Student: An arginine on one of the target's strands faces a pair of acidic side chains from the binder. The target is the ATP synthase epsilon chain from Azospirillaceae, and the binder is a 64-residue helical miniprotein.

Target: MRLHILTPLVTILDRTDISEISARDESGAFGIRPGHAPFLTALPPSVLTLRTEHGATLYAAVAGGMLRVDRDGVRVTSPDAATGSELAPLAARVAAEKAAGLHRQRESAAQERTLHAALVHHLLDSVTSDKAGDA

Starting binder: MDLYKEYLKAKEKVKKAKSLEEAKKIVMEAEDIAWEAYLKGEPIEKLIYIDYLLMKLFINFLNN

How do they fit together?

Tutor: That arginine, R68, forms salt bridges with the binder's E31 and D32 on helix 2. Binder helix 3 lies across the target's L6, P8, M66 and T77 and reaches its helix around L123. All structures and binding changes here are computed, not measured. Each step mutates the reference, the best binder so far.

Student: What does I44→H do?

Tutor: It ranks lower and is dropped. I44, on helix 3, rests against the target's L6 and P8, whereas the histidine variant has no reliable pose. A polar ring may be a poor substitute on that nonpolar patch.

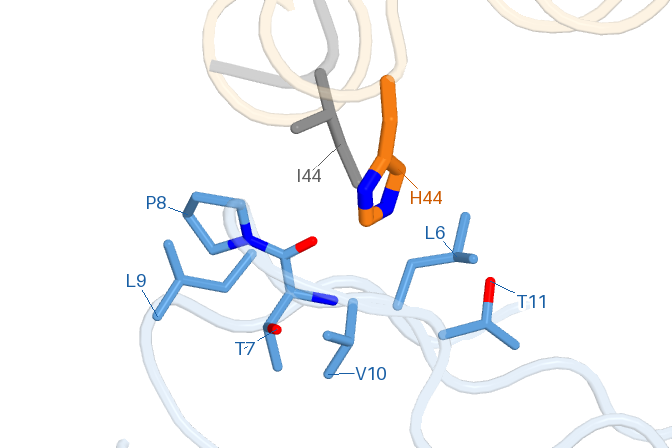
I44→H near target L6, T7 and P8, with the old side chain gray, the new one orange and target residues blue. Throughout, dashed lines are the polar contacts of just the one model drawn; the discussion ignores those that don't recur across predictions.

Student: And E42→I + D51→E?

Tutor: Predicted binding is essentially unchanged, so the reference stays. Loop position 42 has no lasting contact either way. D51, on helix 3, touches target M66 and hydrogen-bonds to T77. The longer glutamate still touches T77 but loses the rest, so that hydrogen bond seems dispensable.

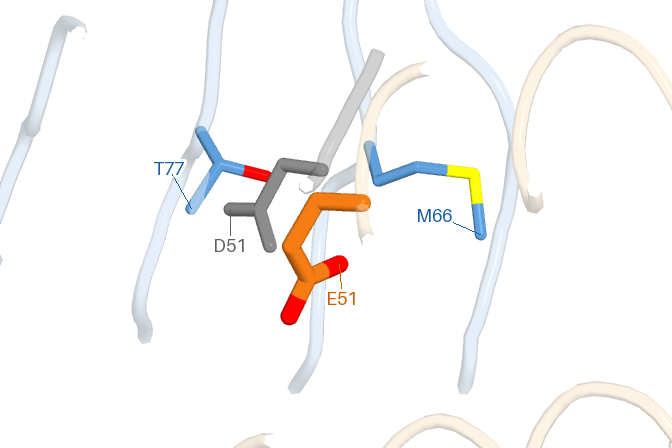
D51→E beside target M66 and T77.

Student: What about K46→N + K56→L, both on helix 3?

Tutor: They rank about the same and are not kept. K46 leans on the target's L123, which the shorter asparagine only grazes, and neither residue at 56 engages the target consistently. Neither lysine appears to contribute much here.

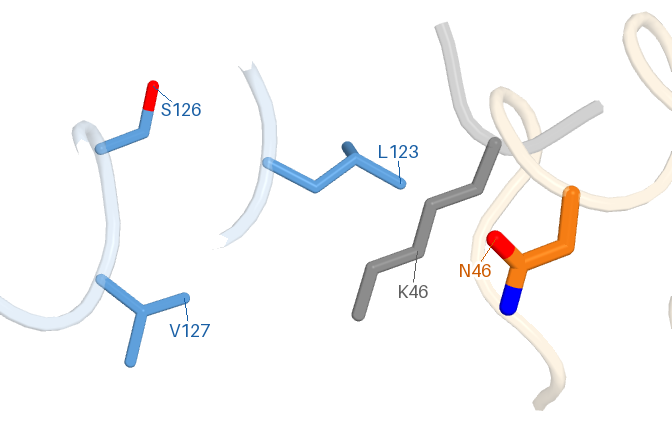
K46→N near target L123, S126 and V127.

Student: How does E45→N + I59→T fare?

Tutor: Predicted binding is improved, and this becomes the reference. On helix 3, N45 settles against target P8, which glutamate only brushed, while T59 largely gives up isoleucine's contact with A42. The binder's D32 also gains a salt bridge to R75. A neutral side chain may suit the proline better, but either mutation could be responsible.

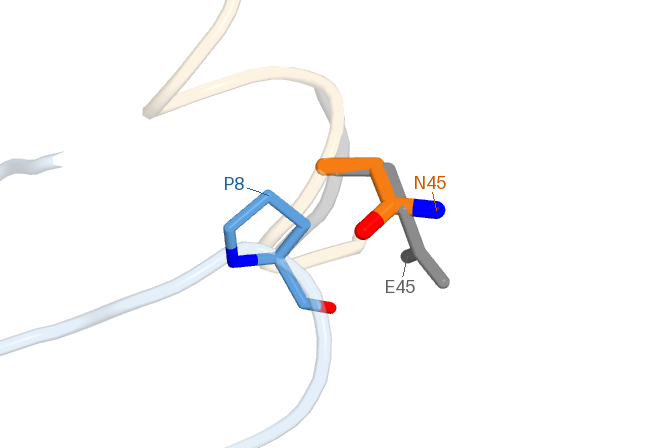
E45→N beside target P8.

Student: What happens with E31→Y + D51→F?

Tutor: The modelled interface deteriorates sharply, and the pair is discarded. E31 had salt bridges to the target's R68 and R75, and D51 its hydrogen bond to T77. With aromatic rings in their place, no dependable pose emerges. Lost charge pairing and crowding are both plausible causes.

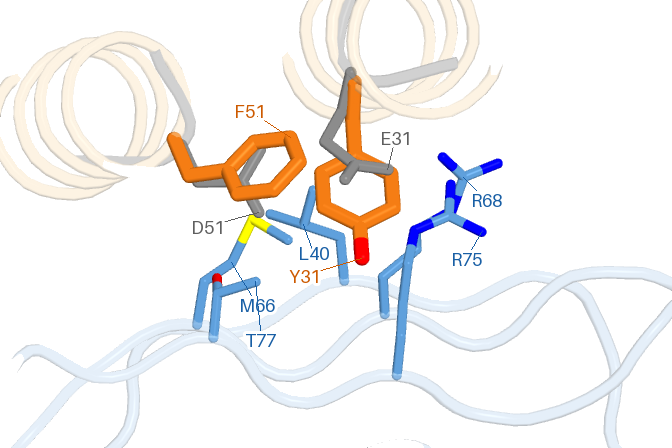
E31→Y + D51→F laid onto the earlier design's pose, near target M66, R68, R75 and T77.

Student: And V27→I?

Tutor: Predicted binding is stronger, so I27 joins the reference. Both residues sit on helix 2 against the target's L40. The partner is the same, but the extra carbon probably fills the space beside that leucine more snugly.

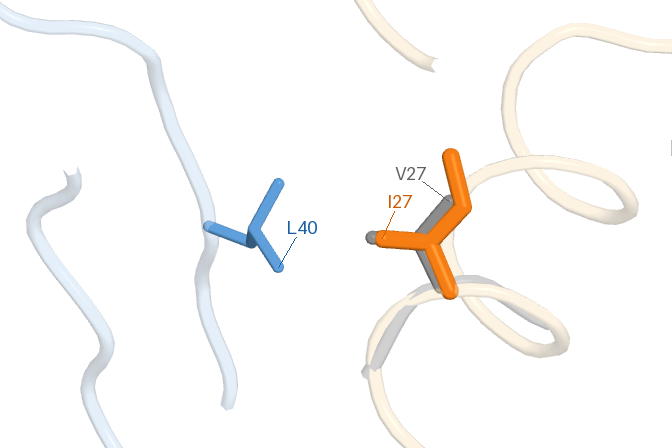
V27→I against target L40.

Student: What comes of I27→V + I44→W?

Tutor: It ranks far lower and is set aside. I27 touched target L40, and I44 touched L6 and V10, but the variant cannot be placed with confidence. Valine gives back the previous gain, yet earlier designs docked with it. That casts suspicion on tryptophan, which like histidine puts a ring at 44.

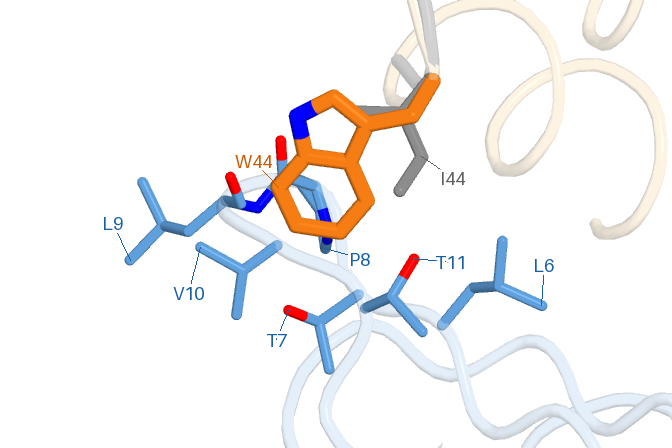
I44→W laid onto the earlier design's pose, near target L6, P8 and V10.

Student: How about D51→R + F58→W?

Tutor: Predicted binding is much weaker, and the reference stands. D51 lay against the target's M66 and T77, and F58, further along helix 3, against L40 and T41. No trustworthy pose remains. Both replacements are larger, and arginine brings positive charge near target R75, so crowding or repulsion could explain it.

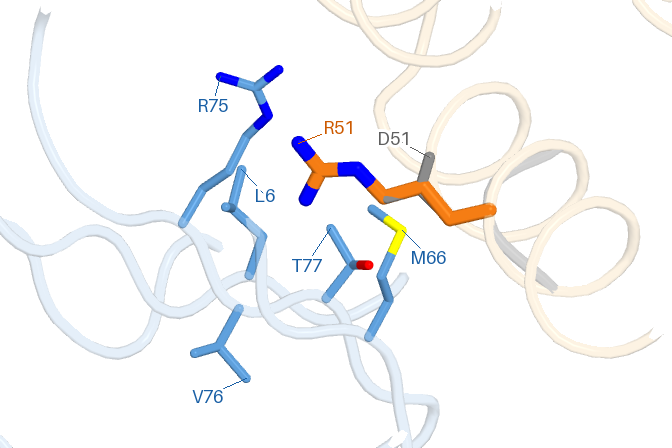
D51→R laid onto the earlier design's pose, near target M66, R75 and T77.

Student: What does I44→E + I48→R do?

Tutor: The modelled interface improves greatly, making this the new reference. I48 touched the target's L6, T7, P8 and T77. R48, also on helix 3, runs along L6 through V10 and hydrogen-bonds to the backbone of T7 and P8. E44 trades nonpolar contacts for a hydrogen bond to target T11, though it lies near the like-charged D14. The pose shifts, and the binder's K24 now bonds to the backbone of L40.

Arginine can cover a surface with its long stem while donating hydrogen bonds to exposed carbonyls, which may suit this turn in the target. Still, the gain belongs to the pair.

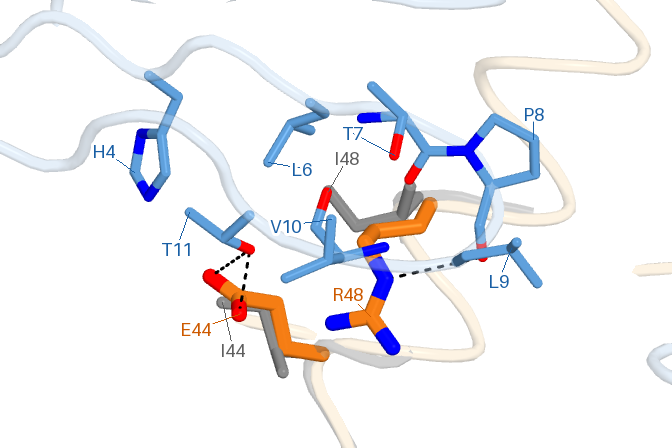
I44→E + I48→R, with the old binder laid onto the new pose, along target L6 to T11.

Student: And Y49→W?

Tutor: Predicted binding hardly moves, so tyrosine stays. Y49, on helix 3, touches target L123. Tryptophan adds P8, L119 and H122, including a hydrogen bond to the P8 backbone. The contacts don't explain why this brings no benefit.

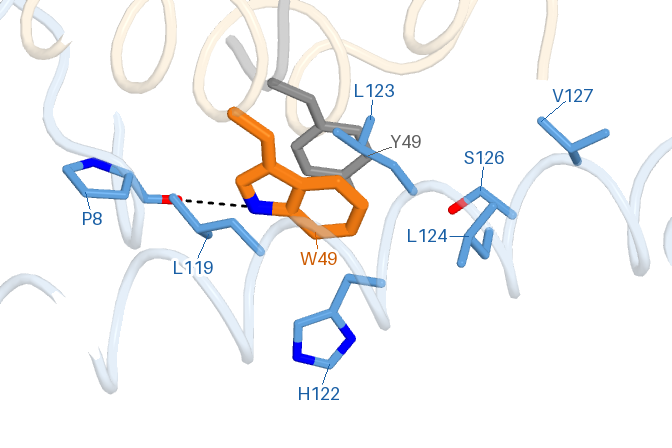
Y49→W among target P8, L119, H122 and L123.

Student: What about K46→A + R48→N?

Tutor: Predicted binding is greatly reduced, and neither is kept. A46 loses lysine's contact with target V127. N48 keeps a bond to the T7 backbone and touches P8, but loses L6, L9, V10 and the bond to P8. The pose shifts, and the binder's W35 parts from D72. Shortening residue 46 was tolerated in the earlier pose, so losing arginine's reach is the likelier cause.

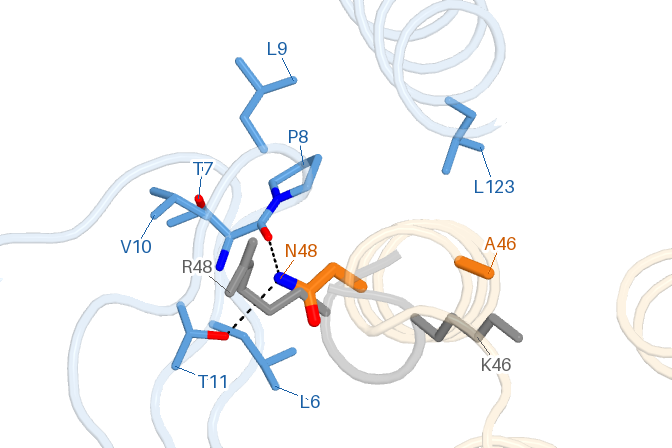
K46→A + R48→N near target T7, P8 and L123.

Student: How does Y38→H turn out?

Tutor: It ranks lower, so Y38 remains. This helix 2 tyrosine only skims the target's R2, H4 and D14, and histidine makes no persistent contact. The binder's W35 also stops resting against D72. The larger ring may help seat this end of the helix.

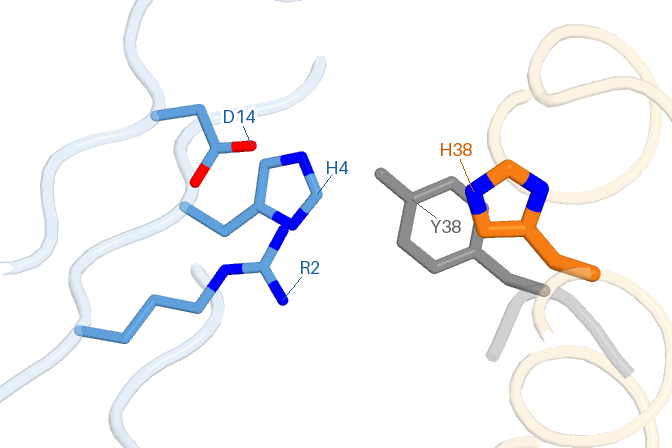
Y38→H near target R2, H4 and D14.

Student: And Y4→R, on helix 1?

Tutor: Predicted binding is about level, and the reference is retained. Y4 has no regular contact in this pose, while arginine reaches the target's L123 and L124. Touching that helix apparently adds little.

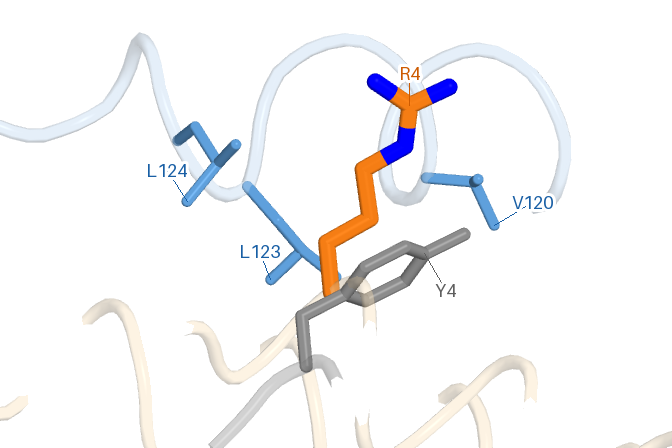
Y4→R near target V120, L123 and L124.

Student: What does L53→V do?

Tutor: The ranking is essentially the same, and it is not adopted. L53, on helix 3, has no stable target contact, and valine just brushes V120. The position seems peripheral.

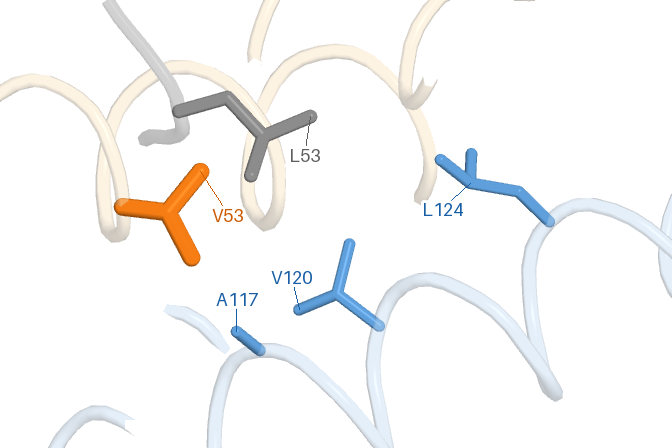
L53→V near target A117, V120 and L124.

Student: How about N45→E?

Tutor: Predicted binding is unchanged, so N45 stays. Since the pose shifted, the asparagine no longer holds onto target P8. Glutamate finds a hydrogen bond to H122, perhaps too exposed to water to matter. Whatever N45 offered earlier, this pose accepts either residue.

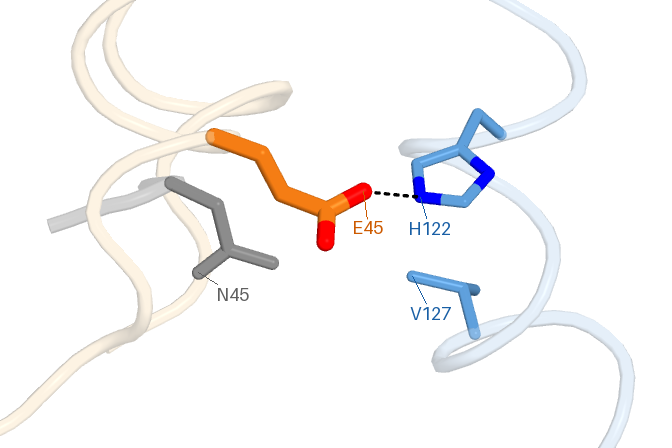
N45→E near target H122 and V127.

Student: And Y38→N + L53→V?

Tutor: Predicted binding is weaker, and the pair is rejected. N38 loses tyrosine's light contacts with the target's R2, H4 and D14, and V53 makes no lasting contact. The pose shifts, and the binder's W35 loses its hydrogen bond and packing with D72. Because L53→V alone was neutral, the loss points to position 38, as it did with histidine.

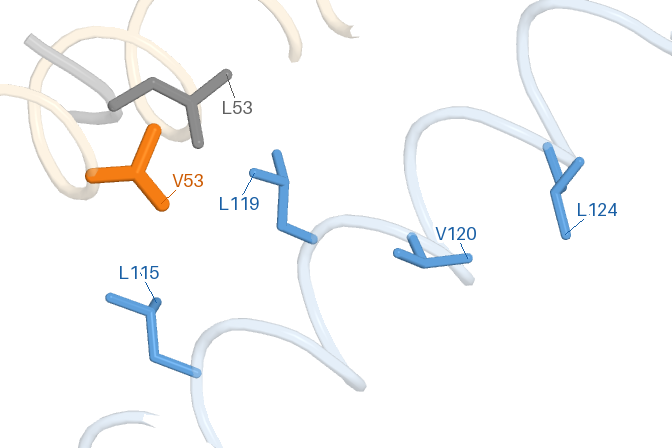
L53→V near target L119, V120 and L124.

Student: Which design comes out best overall?

Tutor: The one carrying V27→I + I44→E + E45→N + I48→R + I59→T. It ranks far higher than the start, with a confidently predicted interface.

Final binder: MDLYKEYLKAKEKVKKAKSLEEAKKIIMEAEDIAWEAYLKGEPENKLRYIDYLLMKLFTNFLNN

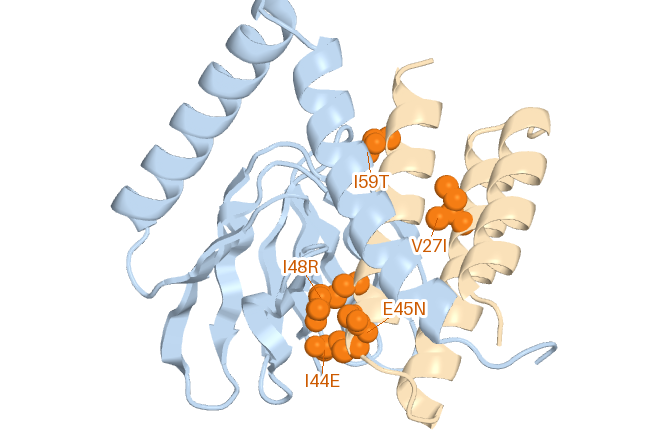
The whole final complex, with the target pale blue, the binder pale orange and side chains that differ from the start as orange spheres.

Student: So what does this target want from a binder?

Tutor: The predictions favor a long hydrogen-bond donor, R48, along the target's T7–P8 backbone, together with E44 beside T11. They favor nonpolar side chains over the target's L40 and M66, supplied by the binder's I27, M28, M55 and F58, with isoleucine preferred to valine at 27. The best model also keeps acidic E31 and D32 facing target R68, W35 against H4, D72 and R75, and Y38 at the edge.

They disfavor rings at binder position 44 and smaller polar replacements for Y38. Shortening R48, removing the acid at 31, and putting phenylalanine or arginine at 51 also look risky, though each appears only in a paired mutation. Extra contacts with the target's helix around L123 bring no predicted gain.